The target was an HMA domain-containing protein, possibly just one domain of it, with this sequence: MQVQVEGMSCGHCVKAVTRAIIERDPNAKVNVDLGAGSVDVQSGLSAAEVSAAITEAGYTVRGTQT

The starting binder was an antibody Fv: VH: EVQLLESGGGLVQPGGSLRLSCAASGFTFSDDDMSWVRQAPGKGLEWVSSIRVGGSKTYYADSVKGRFTISRDNSKNTLYLQMNSLRAEDTAVYYCARDAFLDPDNPKYEGVWGQGTTVTVSS VL: QAVLTQPASLSASPGASASLTCTLRSGINVGRRFIYWYQQKPGSPPQYLLRYHSDSHKQQGSGVPSRFSGSKDASANAGILLISGLQSEDEADYYCMIYRYLREVFGGGTKLTVL

A model of the two together, with the target as the first chain:
Amino acid sequence: MQVQVEGMSCGHCVKAVTRAIIERDPNAKVNVDLGAGSVDVQSGLSAAEVSAAITEAGYTVRGTQT
Amino acid sequence: EVQLLESGGGLVQPGGSLRLSCAASGFTFSDDDMSWVRQAPGKGLEWVSSIRVGGSKTYYADSVKGRFTISRDNSKNTLYLQMNSLRAEDTAVYYCARDAFLDPDNPKYEGVWGQGTTVTVSS
Amino acid sequence: QAVLTQPASLSASPGASASLTCTLRSGINVGRRFIYWYQQKPGSPPQYLLRYHSDSHKQQGSGVPSRFSGSKDASANAGILLISGLQSEDEADYYCMIYRYLREVFGGGTKLTVL
Repeated sequence: MQVQVEGMSCGHCVKAVTRAIIERDPNAKVNVDLGAGSVDVQSGLSAAEVSAAITEAGYTVRGTQT
Repeated sequence: EVQLLESGGGLVQPGGSLRLSCAASGFTFSDDDMSWVRQAPGKGLEWVSSIRVGGSKTYYADSVKGRFTISRDNSKNTLYLQMNSLRAEDTAVYYCARDAFLDPDNPKYEGVWGQGTTVTVSS
Repeated sequence: QAVLTQPASLSASPGASASLTCTLRSGINVGRRFIYWYQQKPGSPPQYLLRYHSDSHKQQGSGVPSRFSGSKDASANAGILLISGLQSEDEADYYCMIYRYLREVFGGGTKLTVL
């Protein structure tokens, strides 16, 4: 799935978003594209669960694409 | 040899202020989220505050919000807790901690705690 | 409503096993969380023991004996710290912790007595 995210301004955001997702699913594969403001996630988590993890990390979710 | 060393504790009257410091070594301080955790005498562990990598996002327990300020100086590898309007219930040992989150680049990454610094708030 | 609930005390005999539970509040699924465990002896700071998500995703802290292990009871929504072959030095306070909003959330702690 791909998630559109606001507030990711630097490389430290990559680590924070990745940590929040793998704390819930340690098998997840996470790719953060800072230029696009997107997060690509391969996980057993639902889109709602991934959005909740990113929001808990302190970022605003704008949308999801499956 | 990851190490965290707190300082700045002491005896202070209610309404007073203290600034705690935590000197970090043995890791890239600027890459990690940091926290303060306290323990009142005979009580359990209570999370106090956290600061994100980059320093722009800070979080506080309701019990300290508006009175305590967490900050970091990455050039000095130092974490701070400014404590204002201190109350008797703030009496505790204050621990500095590096967050124990998984590091996808280091699977053996683990959180680290300092030895603590004691704050006593008493008339 | 406490986020994590631990029994206040537990007693067990030397050589036996102790099972320390950490129950998550309804609405937080133990299956979706790493459970972190800490030991604290009197007069000392807490010491990290281990974290456990599953048998394939766990980590033992540096220098922590293998008789300490993590597990979960999904039906009770609880993390478990198992201490086997109990020794007198295992007498301590034990805290569980989870991350929520990138914040440490601690249980109230369990005092383990080895008699």

HC and LC mark the binder's heavy and light chains, and residues without a chain label belong to the target. Numbering runs sequentially along each chain, not by an antibody scheme. All structures and binding effects here were computed, not measured, and may be mistaken.

The site was largely helical and rich in charge. The heavy chain formed salt bridges with K15 and R19 and laid its CDR-H3 loop against T18, R19, I22 and E23. The light chain covered E23 and the loop carrying P26 and N27, and reached across to L45, E49, E56 and A57. In each round, a script edited the incumbent, meaning the best design so far, and the variant was compared with it.

Round one tried LC Y36M, in CDR-L1, and predicted affinity fell sharply. The tyrosine had rested against E23 and hydrogen-bonded to it. Methionine has neither a ring nor a hydroxyl, which may explain the loss, but the variant could not be placed reliably on the target, so its contacts were unknown. The starting design remained the incumbent.

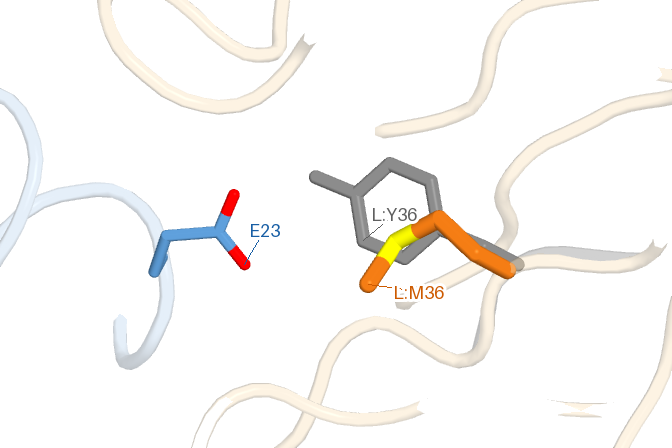
LC Y36M near target E23, with the variant laid onto the earlier pose, the old side chain in gray, the new in orange and the target in blue. Throughout, dashed lines are the polar contacts of just the one model drawn; some don't hold up in repeat predictions, and the text doesn't count them.

Round two, HC P104Q in CDR-H3, left predicted affinity about the same. Proline had touched T18, while the longer glutamine reached both T18 and I22, and HC K57 settled against target Y59. The added contacts brought no evident benefit, and the edit was not kept.

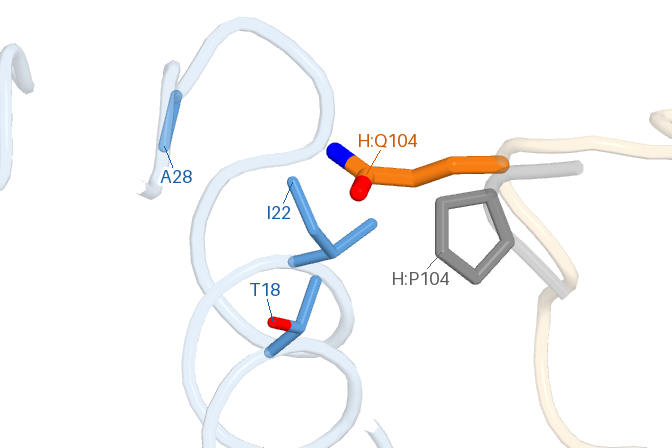
HC P104Q beside target T18, I22 and A28.

In round three, HC F101W + LC H53I underperformed in silico and was dropped. The CDR-H3 phenylalanine had lain against R19 and E23, and the CDR-L2 histidine had touched P26 and hydrogen-bonded to the backbone of R24. Tryptophan may have been too bulky, and an isoleucine side chain cannot form that bond. With paired edits and no trustworthy pose, neither explanation could be singled out.

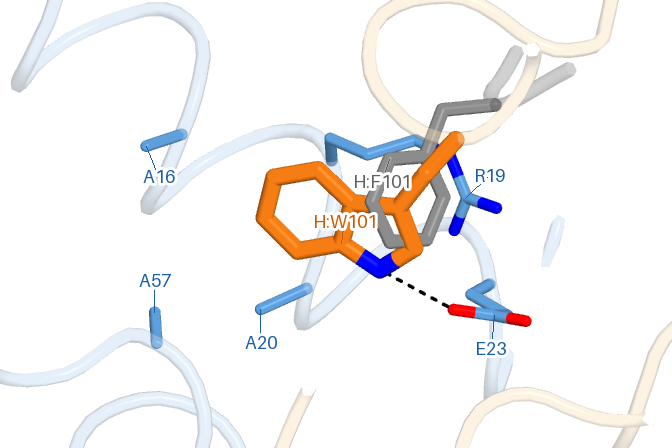
HC F101W among target A16, R19, A20, E23 and A57.

LC H57I, in round four, was predicted to weaken binding greatly. This CDR-L2 histidine had sat against P26 while hydrogen-bonding to N27. The variant's placement was uncertain, but a plausible reading is that this target loop suits a flat, polar ring better than a branched hydrocarbon. The histidine stayed.

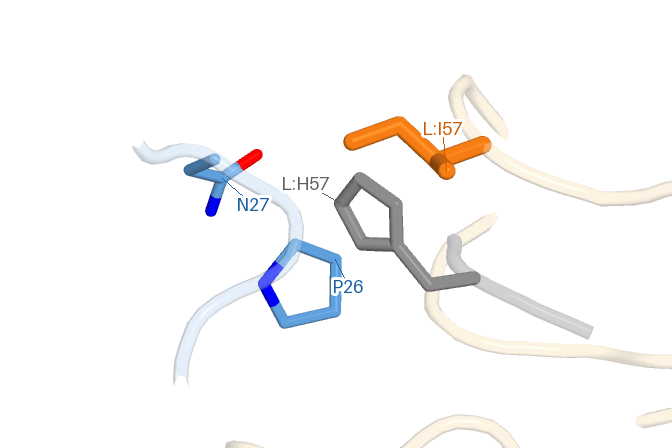
LC H57I next to target P26 and N27.

Round five tested HC D31G, in CDR-H1, and the predicted effect was roughly neutral. The aspartate had bonded to K15 through its own backbone, and glycine did the same. The side chain therefore seemed to matter little, and the incumbent stood.

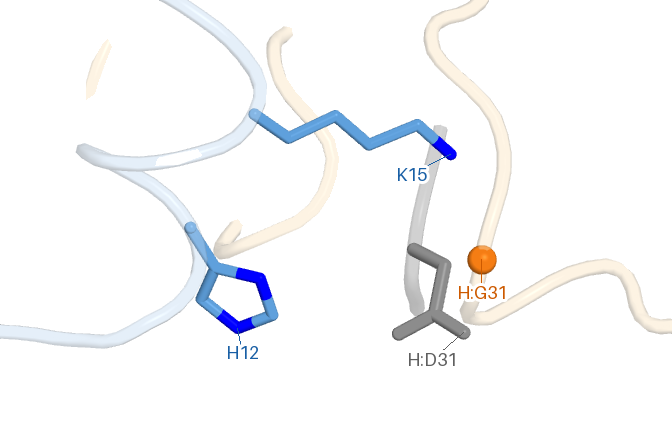
HC D31G with target H12 and K15.

Round six, HC R52L + HC Y109L, came out about level by the score. The CDR-H2 arginine had hydrogen-bonded to target Y59 and the backbone of A57, whereas the CDR-H3 tyrosine had only grazed R19. Neither leucine held a lasting contact. However, HC Y59 picked up a bond to the A57 backbone and HC K57 met target Y59, perhaps making up the difference. Neither edit was retained.

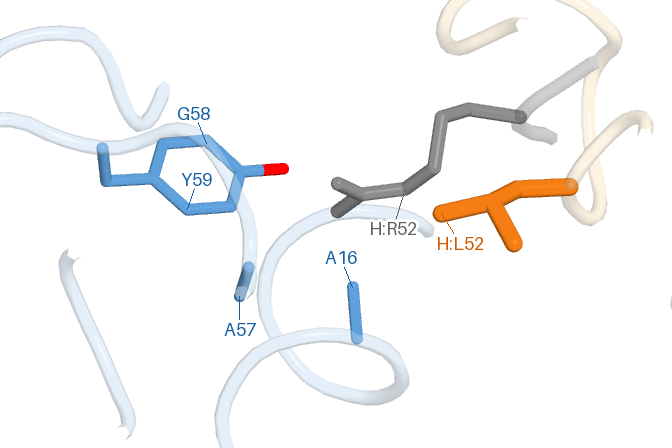
HC R52L with target A16, A57, G58 and Y59.

With HC F101V + LC H53R in round seven, predicted affinity fell steeply, and the pair was discarded. No dependable pose emerged. Valine may have been too small to cover R19 and E23 as phenylalanine had, and arginine would have put a long, positive side chain where histidine had met R24 and P26. Either edit, or both, could have been responsible.

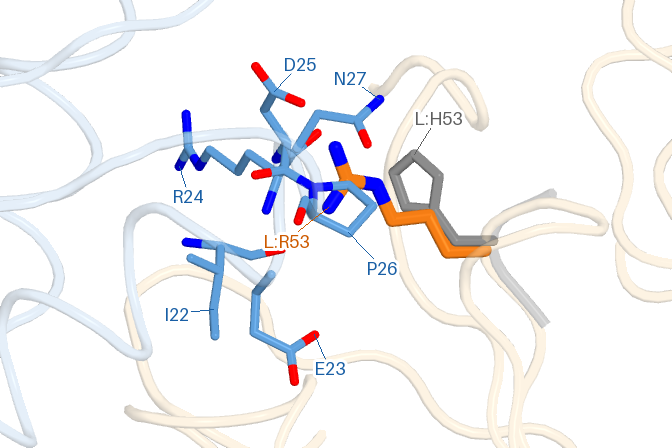
LC H53R laid onto the earlier pose, along target residues I22 through N27.

Round eight brought HC L102E, in CDR-H3, which was far inferior by the score. Leucine had made a hydrophobic contact with I22. A carboxylate is costly to strip of water against such a surface, and nearby E23 might have repelled it, although the variant gave no reliable structure to confirm this. The starting design was still the incumbent.

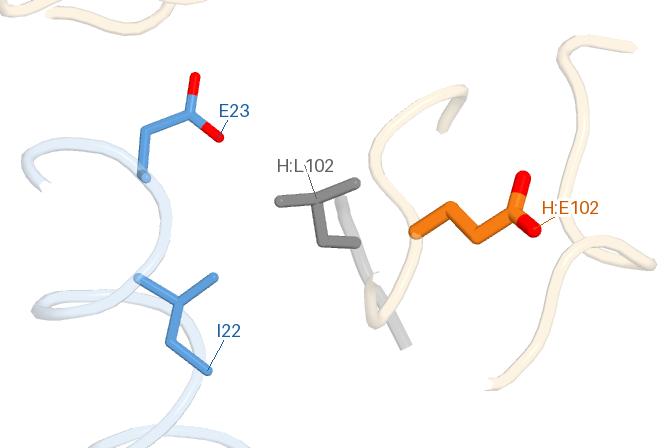
HC L102E beside target I22 and E23.

In round nine, HC R52F + HC D103I was predicted to strengthen binding. In CDR-H2, phenylalanine gave up the arginine's hydrogen bonds and lay against A16. In CDR-H3, isoleucine traded the aspartate's salt bridge with K15 for packing against R19.

The surrounding contacts shifted too. HC D33 gained a salt bridge to K15, LC R32 met R24, and LC F34 formed a backbone hydrogen bond to E23. Meanwhile HC V53 left H12, HC L102 left I22, and LC Y36 lost its bond to E23, which was evidently dispensable in this arrangement. Nonpolar side chains may have suited the alanine and the arginine's hydrocarbon stem on the target helix, but neither edit could take the credit alone. Both were carried forward.

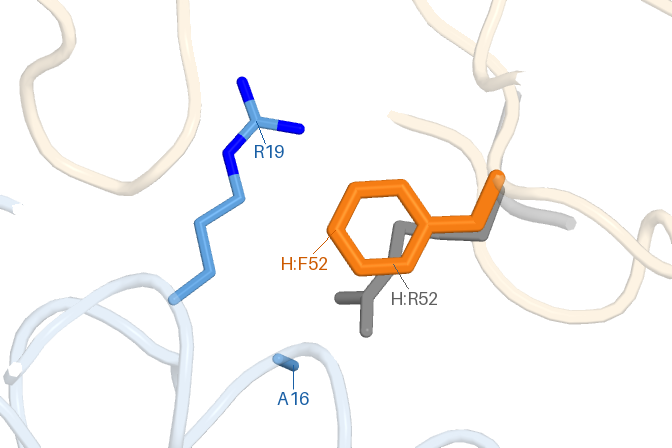
HC R52F near target A16 and R19, with the old binder laid onto the new pose.

Round ten applied LC H57Y + LC L102F to the new incumbent, and the predicted effect was strongly negative. Tyrosine preserved the histidine's contacts with P26 and N27, including the hydrogen bond. In CDR-L3, leucine had fitted against A16 and A57, but phenylalanine went to R19 instead. LC Y101 lost its backbone bond to E56, while HC F52 gained contact with H12. These changes suggested a poor fit for the larger CDR-L3 residue, though that edit was never tested alone. Both were set aside.

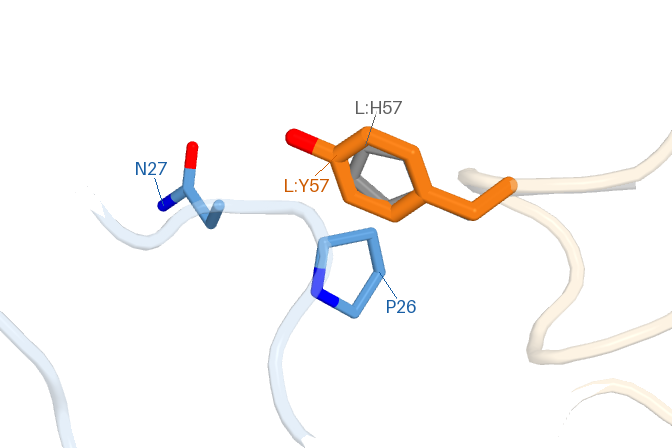
LC H57Y beside target P26 and N27.

LC R32N, in round eleven, underperformed badly in silico. This CDR-L1 arginine had stretched along R24 and L45 and formed a salt bridge with E49. The shorter, neutral asparagine kept only the R24 contact. As a single edit, it pointed to the arginine's reach, its charge or both as important, and the incumbent was unchanged.

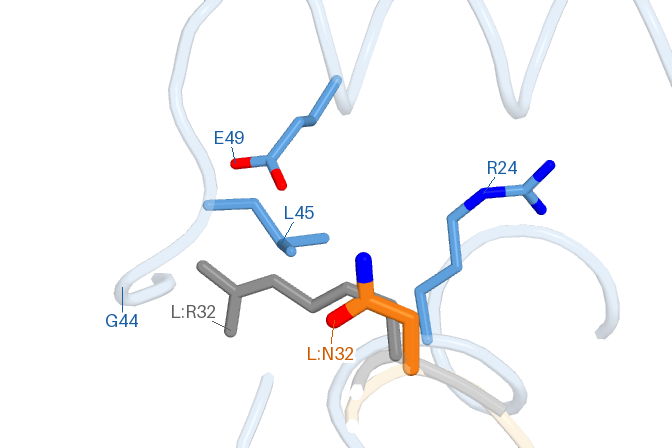
LC R32N with target R24, G44, L45 and E49.

Round twelve tried HC L102Y, and predicted affinity rose. Since round nine, this leucine had lacked a stable partner on the target. Tyrosine reached both I22 and P26, probably because its long, flat side chain could span the two nonpolar residues. That reading also fitted the poor result for glutamate at this position. The variant became the incumbent.

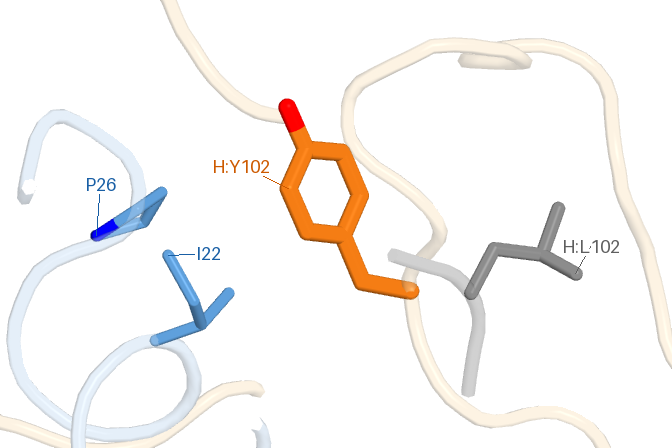
HC L102Y with target I22 and P26.

Round thirteen combined LC R32V + LC R33K in CDR-L1 and was much inferior by the score. Valine lost L45 and E49 and merely brushed E23 and R24. Lysine escaped the arginine's closeness to the positive R24, but formed its salt bridge with E23 instead of E56. LC F34 also lost its hold on E23, and LC H53 its bond to the R24 backbone. Given round eleven, removing LC R32 may have been enough to explain the drop, leaving the lysine's share unclear. The pair was rejected.

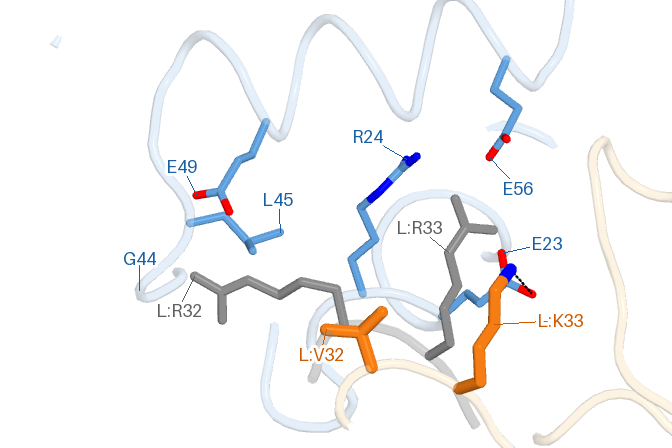
LC R32V + LC R33K among target E23, R24, L45, E49 and E56.

HC F52W, in round fourteen, outperformed the incumbent in silico. Phenylalanine had by then been lying against K15, A16 and R19. Tryptophan kept K15 and A16 and exchanged R19 for H12. Its broader ring system may have covered this part of the helix more snugly, and the edit was kept.

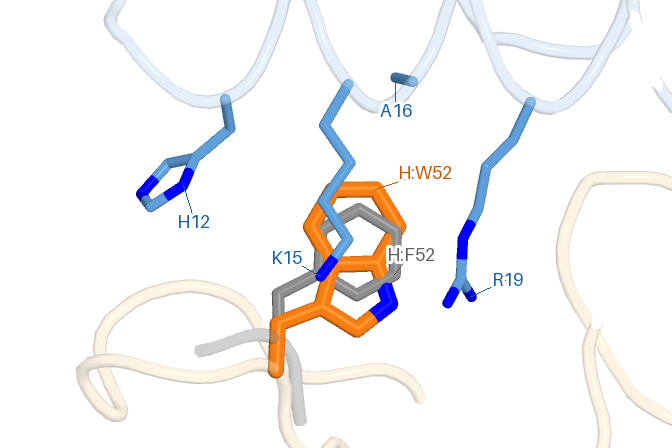
HC F52W with target H12, K15, A16 and R19.

In round fifteen, HC W52S + LC Y36H was predicted to weaken binding. Serine lost the tryptophan's contacts with H12, K15 and A16, and histidine made no lasting contact where tyrosine had only skimmed E23. Elsewhere, HC D33 lost its bridge to K15, HC K57 left H12 and HC Y102 left P26. A backbone bond from HC D31 to K15 and packing of LC H57 against N27 apparently did not compensate. Losing the tryptophan seemed the likelier cause, but round one was a reason not to dismiss the light-chain edit. Neither was adopted.

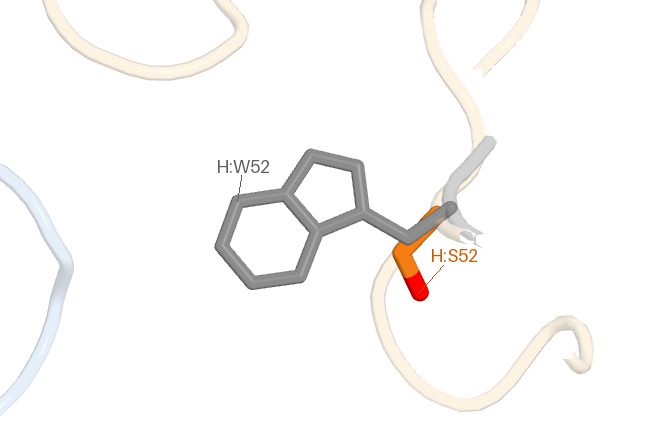
HC W52S, with the old binder laid onto the new pose and no target residue close enough to draw.

The best design was therefore the one from round fourteen. It differed from the start by HC R52W + HC L102Y + HC D103I and was far superior to it by the score.

Its sequence was: VH: EVQLLESGGGLVQPGGSLRLSCAASGFTFSDDDMSWVRQAPGKGLEWVSSIWVGGSKTYYADSVKGRFTISRDNSKNTLYLQMNSLRAEDTAVYYCARDAFYIPDNPKYEGVWGQGTTVTVSS VL: QAVLTQPASLSASPGASASLTCTLRSGINVGRRFIYWYQQKPGSPPQYLLRYHSDSHKQQGSGVPSRFSGSKDASANAGILLISGLQSEDEADYYCMIYRYLREVFGGGTKLTVL

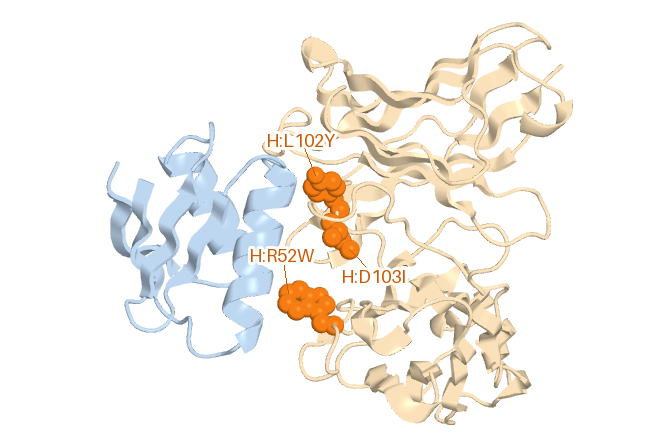
The whole final complex, with the target in pale blue, the binder in pale orange and the side chains that differ from the start as orange spheres.

So what did this target want from a binder? The predictions favored aromatic packing supported by well-placed charges. On the heavy chain, that meant tryptophan at HC 52 over H12, K15 and A16, and tyrosine at HC 102 across I22 and P26, each backed by a single edit. Isoleucine at HC 103 arrived only as part of a pair, so its own value remained unknown. In the confidently modelled final interface, HC F101 covered R19 and E23, acidic HC D33 paired with K15 and R19, and HC D99 also paired with R19.

On the light chain, the predictions favored a long, positive arginine at LC 32 to reach L45 and E49, and a polar ring at LC 57 beside P26 and N27. LC F34 and LC H53 added rings around P26, LC R33 and LC Y101 engaged E56, and LC L102 fitted against A16, A20 and A57.

The clearest things to avoid were an acid at HC 102, a short neutral residue at LC 32, isoleucine at LC 57 and, at least in the starting design, methionine at LC 36. Resizing HC F101, replacing LC H53 and enlarging LC L102 also looked risky, though that evidence came only from paired edits.